# A nanobody against a four-helix bundle protein

The nanobody (VHH) in this study covers neighbouring helices of a four-helix bundle protein. The surface is a hydrophobic patch of leucine, valine and methionine, bordered by charged and polar side chains.

Target sequence: MPEAVNKKITGYRDLDVYQNLFRLMTVIITKVIIKLPKEEKFDLVSQMRRASKACPALLAEGFAKRYQKKHWSKYLDDCLGECNEMIHHLEAIIALYSQYYQSKQSLEMLIDQYDKCSRQLTKLKQSWVNYHKNDS

Starting nanobody: QVQLVESGGGLVQVGGSLRLSCVVSGSISRYDIMGWYRQAPGKRREMVADIFTEDLTFYAGSVKGRFTISRDNAKKTSYLQMNNVKPEDTGVYYCRLTSFLSYWGQGTQVTVSS

Here is the predicted structure of the unmutated complex.
Amino acid sequence: MPEAVNKKITGYRDLDVYQNLFRLMTVIITKVIIKLPKEEKFDLVSQMRRASKACPALLAEGFAKRYQKKHWSKYLDDCLGECNEMIHHLEAIIALYSQYYQSKQSLEMLIDQYDKCSRQLTKLKQSWVNYHKNDS
Amino acid sequence: QVQLVESGGGLVQVGGSLRLSCVVSGSISRYDIMGWYRQAPGKRREMVADIFTEDLTFYAGSVKGRFTISRDNAKKTSYLQMNNVKPEDTGVYYCRLTSFLSYWGQGTQVTVSS
């Protein structure tokens, strides 16, 4: 059963994946992109700022529409896309800018966390598909 | 099976110090996030500190400069060093491990007295 309809899930803030994406957004904005060179201010920095904020925002918006399968699935897919974009950007930082970070372990950890969020989103999407399927 | 056990809670005087520990049993990854949360009576549980790596830590504004989170991956342990404690720091402190799922400890009481 989707957790969105029980007492423990009373709003989008109760979703584990939302909490994780919010934590990741905070880390990206306050600890990661600030180390990038000024040449990236209107490019990689801007793109990562947008994508990291989009992840939890898409869940907040989609949660309000979660009982309409088509709408919820679209928001989850869009959020999945933003997670993949963040993974790509973090890999770009490793490839181009690793010298600005104490070690690439922190960047690899963030990639792993976004990948886990992607898998949580996929499972959440499948749970809602199966839930509605069982009603027919 | 992952279990988290907090310890180190108790009574502490205003301005004093306390160190909380959280030992994780079961399999963990160095990429798992370890964190500390707290809940005062009648309040929602709030984040206190998260540690991703030694270089990536995050603190609630109310505890910045007073509390320090650290981790020892060999011992599967996170620590919360609480310095210059205030009455508003009173509450139940929970450790959290974020892997594929989030895991929570049972909590340890911290009471700040004047």

Numbering is sequential along each chain and follows no antibody scheme. Nothing here is measured in a laboratory: structures and outcomes alike are computed predictions. Every swap is in the binder, and each variant is built on and compared with the incumbent, the best design so far.

## 1. Positions 56 and 58

L56->N/F58->Y, both in CDR2, gives a predicted loss. L56 rests against target V27, K31, S106 and L110, whereas asparagine only grazes this site and misses L110. Position 58 shifts from target T26 to V27. A polar amide probably replaces leucine poorly here, though the two swaps cannot be separated.

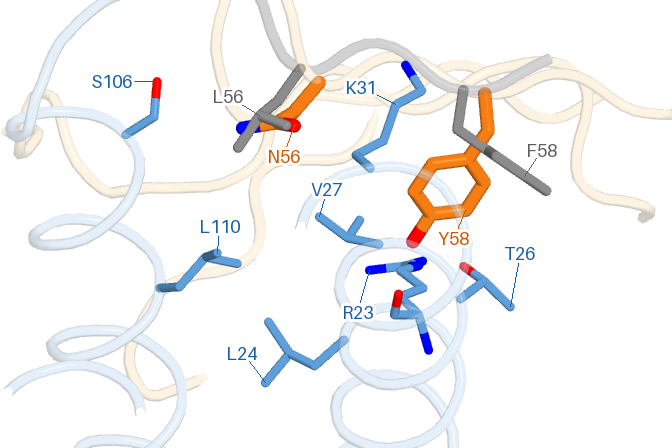
L56->N/F58->Y near target T26, V27, K31 and L110, with old side chains gray, new ones orange and target residues blue. Dashes in these pictures mark polar contacts in a single prediction; the text follows the consensus of the predictions, so the two can differ.

## 2. Position 99

With S99->Y in CDR3, predicted affinity is far lower. The serine just brushes target K116, and the variant cannot be placed reliably on the target. So slight a contact does not explain so large an effect.

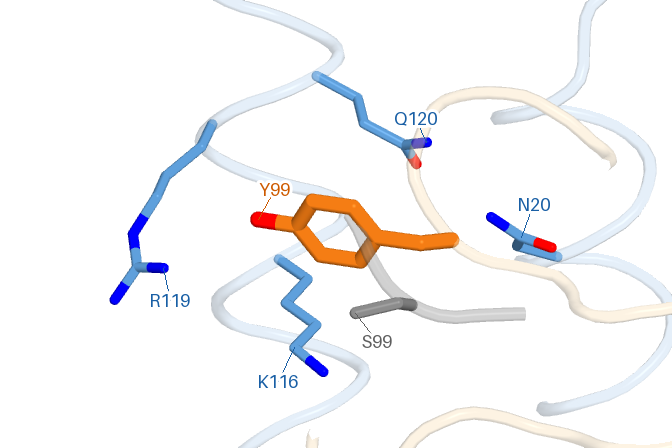
S99->Y with target N20, K116, R119 and Q120.

## 3. Position 99

S99->D brings a large predicted loss. A carboxylate might be expected to pair with target K116, but no dependable complex emerges. Since an aromatic and an acid both fare badly, the site may need a small, neutral residue.

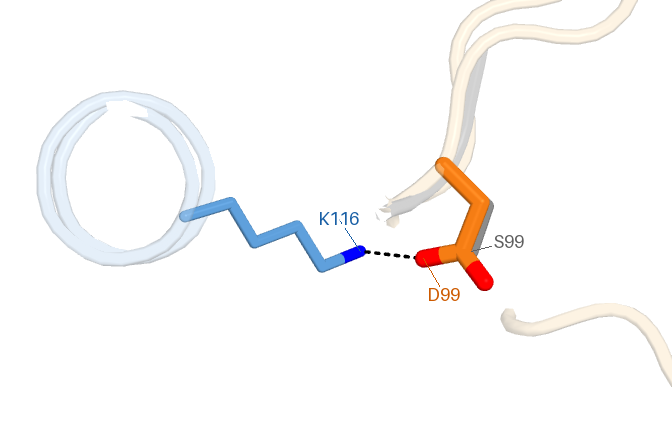
S99->D beside target K116.

## 4. Positions 32 and 98

Predicted affinity falls steeply with D32->L/T98->Y. In the incumbent, D32 in CDR1 forms a salt bridge with target K116, and T98 in CDR3 hydrogen-bonds to target R23. Both side chains are replaced and the binding mode becomes uncertain, so either swap could be responsible.

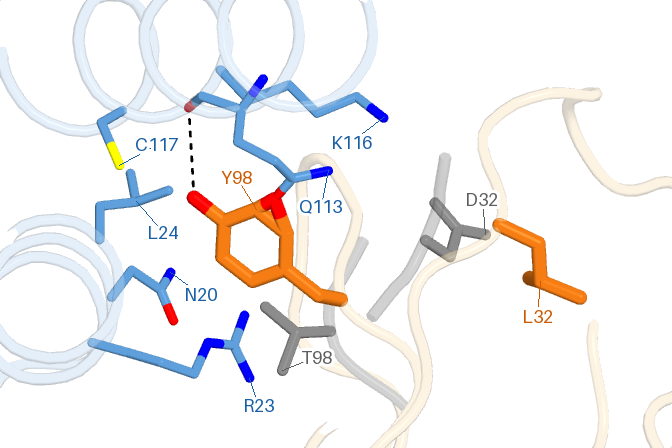
D32->L/T98->Y among target N20, R23, Q113 and K116.

## 5. Position 96

R96->Y in CDR3 is a large predicted loss. The arginine hydrogen-bonds to target Q19 while lying near the like charge of target R23. Tyrosine removes that possible repulsion, yet has no credible placement. Arginine's reach and hydrogen bonding may outweigh the cost of its charge.

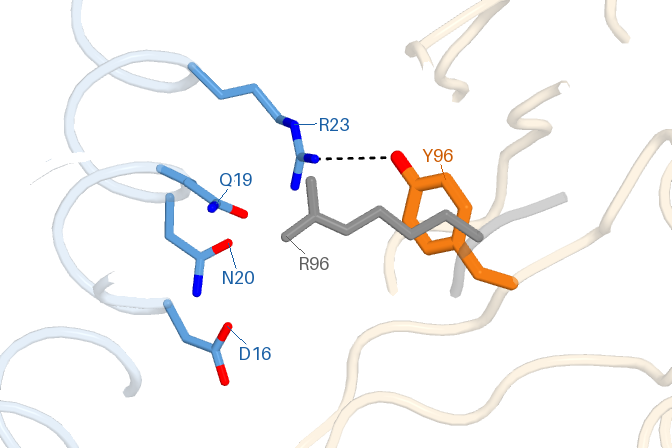
R96->Y with target D16, Q19, N20 and R23.

## 6. Position 55

D55->W in CDR2 leaves predicted affinity about level, and the incumbent stays. Aspartate touches Q102 in a target loop, and tryptophan extends the contact to S103. These polar neighbours probably offer a large ring little hydrophobic surface to bury.

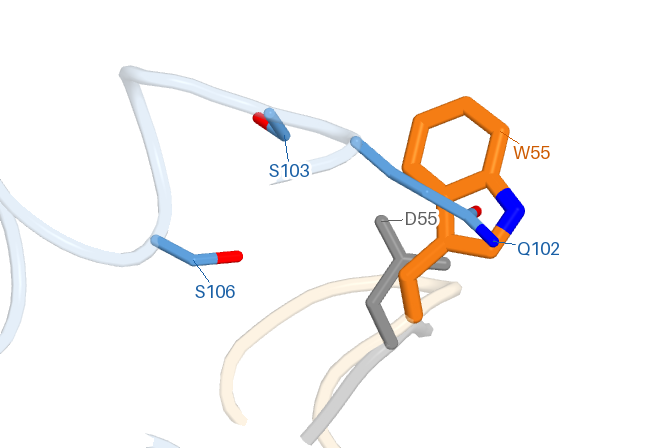
D55->W beside target Q102, S103 and S106.

## 7. Position 98

For T98->P, predicted affinity is much lower. Proline lacks the hydroxyl that can hydrogen-bond to target R23, and the variant finds no convincing orientation. Proline also restricts the backbone, so the cause may be the missing bond, a distorted CDR3 or both.

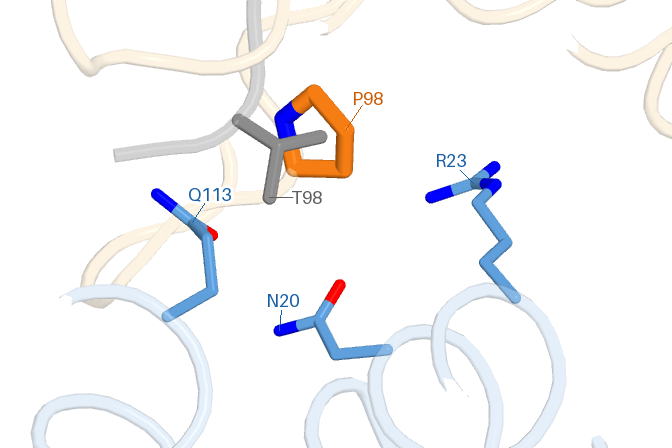
T98->P near target N20, R23 and Q113.

## 8. Position 33

I33->D in CDR1 produces a predicted loss. Isoleucine lies against target R23 and Q113. With aspartate the binder shifts, and the new residue only skims target V27 and K31. Binder D50 gains a salt bridge to target K31, but binder Y31 loses its hydrogen bonds to target E108 and Q113. A nonpolar residue at 33 seems to help hold the binder in register.

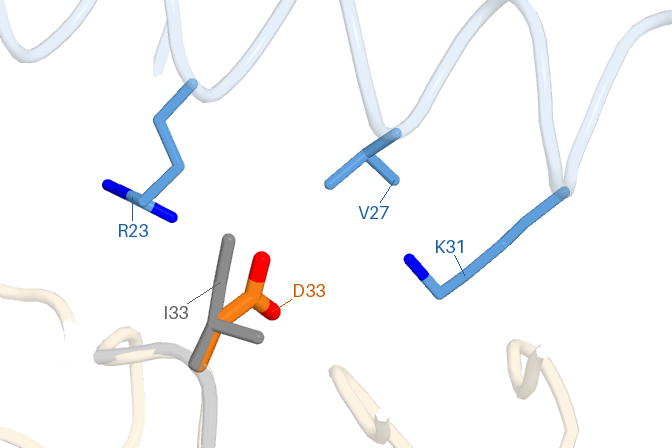
I33->D with target R23, V27 and K31, the old binder laid onto the new pose.

## 9. Positions 52 and 58

A large predicted loss follows F52->S/F58->S in CDR2. F52 covers target V27, M109 and L110, and F58 meets target T26. With serines, the complex is no longer predicted with confidence. Leaving the hydrophobic patch uncovered is a plausible cause, though each ring's share is unknown.

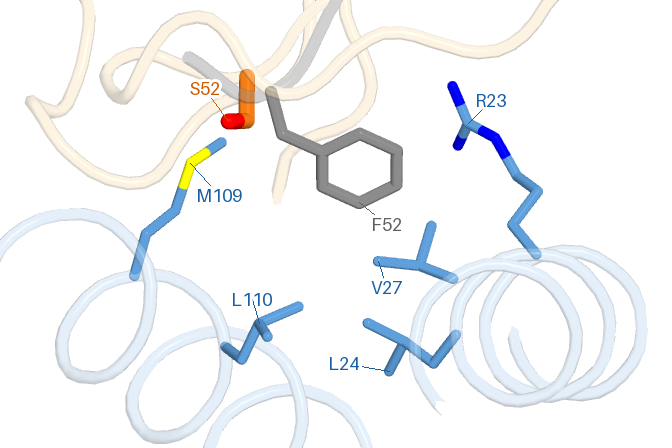
F52->S with target R23, L24, V27, M109 and L110, the variant laid onto the earlier design's pose.

## 10. Positions 52 and 53

F52->I/T53->D lowers predicted affinity sharply. It removes both the ring on the hydrophobic patch and the threonine that hydrogen-bonds to target S106, and no trustworthy arrangement results. Isoleucine may have the wrong shape, or aspartate may bring charge too close to the patch.

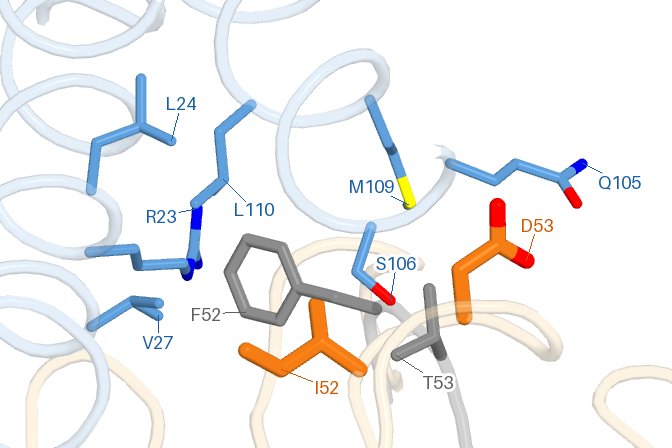
F52->I/T53->D near target V27, S106, M109 and L110.

## 11. Position 31

Y31->D in CDR1 gives a predicted gain and becomes the incumbent. Tyrosine hydrogen-bonds to target E108 and leans on M109 and D112. Aspartate keeps the M109 contact and the backbone hydrogen bond to target Q113, but loses E108 and sits near the like charge of D112.

These local changes do not explain the gain. Elsewhere, binder F52 now reaches target R23 and L24, and binder D50 presses against R23, although binder L56 leaves target V27. Removing the ring may let CDR2 settle more closely.

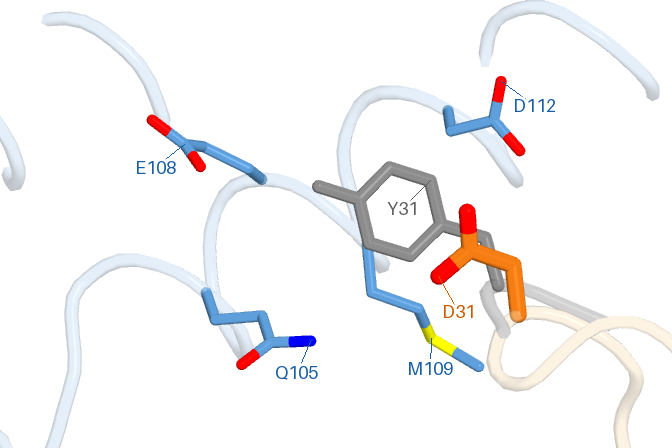
Y31->D with target Q105, E108, M109 and D112.

## 12. Positions 52 and 56

Predicted affinity is lower with F52->L/L56->I. Phenylalanine spans target R23, L24, V27, M109 and L110, while leucine meets only M109 and Q113. Position 56 trades target K31 for V27. Binder T53 loses its hydrogen bond to target S106, and binder R96 gains a salt bridge to target D16. Both swaps preserve hydrophobicity, which suggests that shape matters too.

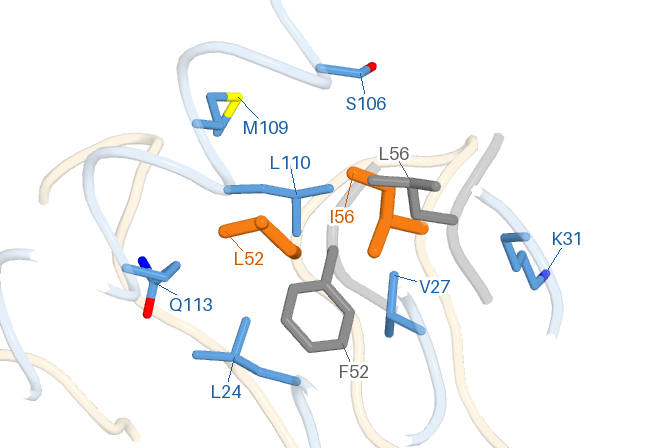
F52->L/L56->I with target L24, V27, S106, M109 and L110.

## 13. Position 52

F52->Y results in a predicted loss. Tyrosine keeps target V27, M109 and L110 but gives up R23 and L24, and binder D50 fits less closely against R23. The only chemical difference is a hydroxyl, which may stop the ring from seating fully in this largely nonpolar site.

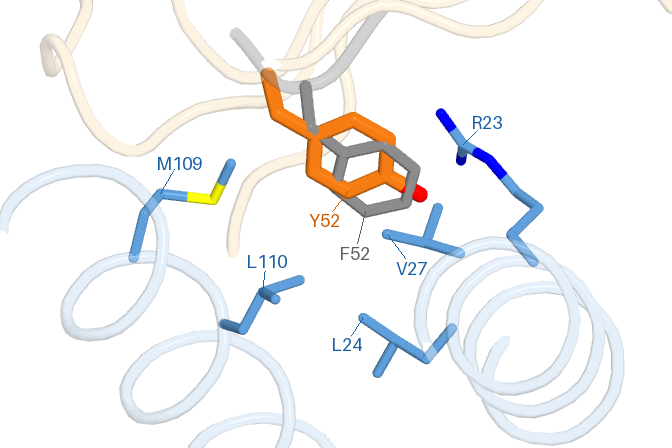
F52->Y among target R23, L24, V27, M109 and L110.

## 14. Position 32

D32->Y raises predicted affinity and is carried forward. In the incumbent, the aspartate now only brushes target K116, and tyrosine makes similarly faint contact with target M109 and Q113. The benefit may be indirect: target K116 gains hydrogen bonds from binder S99 and the backbone of binder D31, while binder T53 meets target M109.

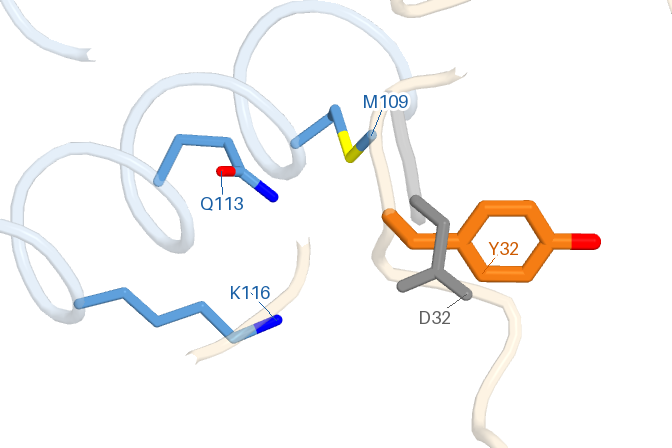
D32->Y near target M109, Q113 and K116.

## 15. Position 56

L56->Q causes a large predicted loss. Leucine sits against target K31, S106 and L110, whereas glutamine misses L110 and makes only glancing contacts with V27, K31 and S106. Binder F52 also loses target L24, and binder T53 its bond to target S106. This single swap supports the inference from variant 1 that the site needs a hydrophobic side chain.

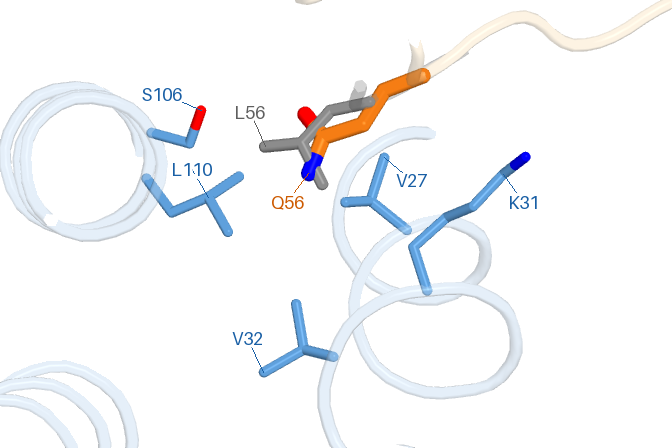
L56->Q with target V27, K31, S106 and L110.

## 16. Positions 31 and 58

D31->K/F58->L yields a predicted gain and takes over as the incumbent. The binder's new lysine lies along target E108, M109 and D112 and keeps the backbone bond to K116, though not that to Q113. It removes a like-charge pairing with D112, but forms no salt bridge.

At 58, leucine contacts target T26, V27 and K31, where phenylalanine met T26 and T30. Binder L56 regains target V27, and binder S102 hydrogen-bonds to target D16. Better charge matching, better packing or both could account for the result.

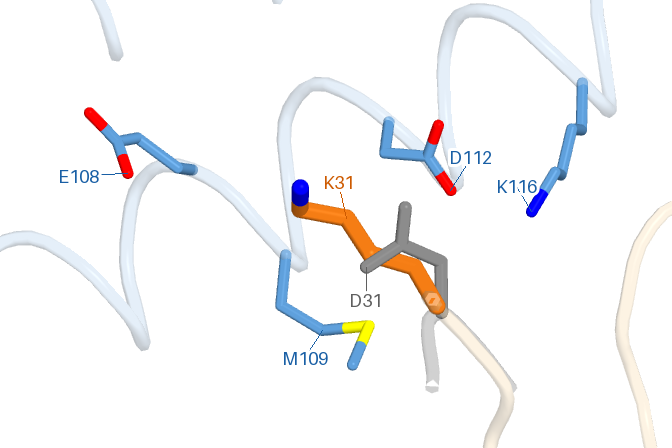
D31->K with target E108, M109, D112 and K116.

## 17. Position 55

Predicted affinity is essentially unchanged by D55->E, which is not kept. The longer acid retains target Q102 and adds a hydrogen bond to target S106. Meanwhile binder Y37 and D50 loosen their contact with target R23, and binder L58 leaves target K31. These changes may cancel, and the position again looks tolerant.

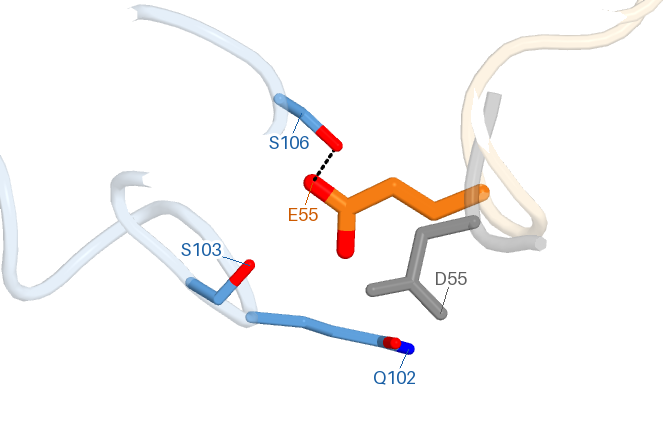
D55->E beside target Q102, S103 and S106.

## 18. Positions 33 and 100

With I33->V/F100->L, predicted affinity is higher, and both swaps are kept. Valine preserves isoleucine's contacts with target R23 and Q113. In CDR3, leucine retains target K116, R119 and the backbone bond to Q120, but drops side-chain packing with Q120 and K123. Binder F52 recovers target L24, lost in variant 16. The smaller residues may allow a closer fit, though neither can be credited alone.

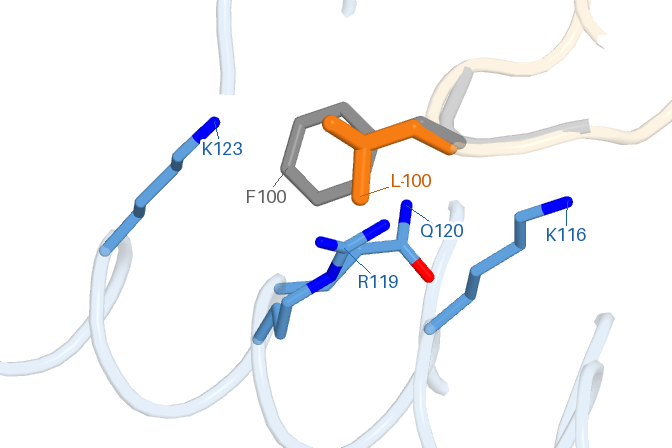
F100->L with target K116, R119, Q120 and K123.

## The resulting design

Variant 18 is the best overall, with a confidently modelled interface and a large predicted gain over the start. Its net changes are Y31->K/D32->Y/I33->V/F58->L/F100->L.

Final nanobody: QVQLVESGGGLVQVGGSLRLSCVVSGSISRKYVMGWYRQAPGKRREMVADIFTEDLTLYAGSVKGRFTISRDNAKKTSYLQMNNVKPEDTGVYYCRLTSLLSYWGQGTQVTVSS

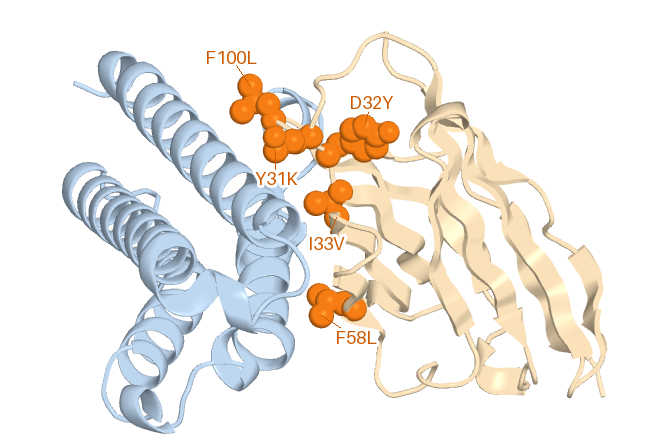
The final complex, with the target pale blue, the binder pale orange and side chains that differ from the start as orange spheres.

## What this target wants

The predictions favor hydrophobic cover from CDR2 over target L24, V27, M109 and L110. Binder position 52 does best with phenylalanine and 56 with leucine, while leucine suits 58. Beside them, binder T53 hydrogen-bonds to target S106, and a compact nonpolar residue at 33 meets target R23 and Q113.

Around this core, the best design matches the target's polar groups. Binder D50 and T98 engage target R23, binder R96 reaches target D16, Q19 and N20, and binder S99 bonds to target K116. Leucine at 100 lies along target K116 and R119. Lysine at 31 fits beside the target's acids, although aspartate also improves on tyrosine there, and tyrosine is preferred to aspartate at 32. Position 55 gains nothing clear from extra contacts.

The predictions disfavor polar amides at 56, an added hydroxyl at 52, an acid at 33, tyrosine at 96, proline at 98, and tyrosine or aspartate at 99. Every variant that gives up binder F52 loses predicted affinity, making that ring a priority to preserve.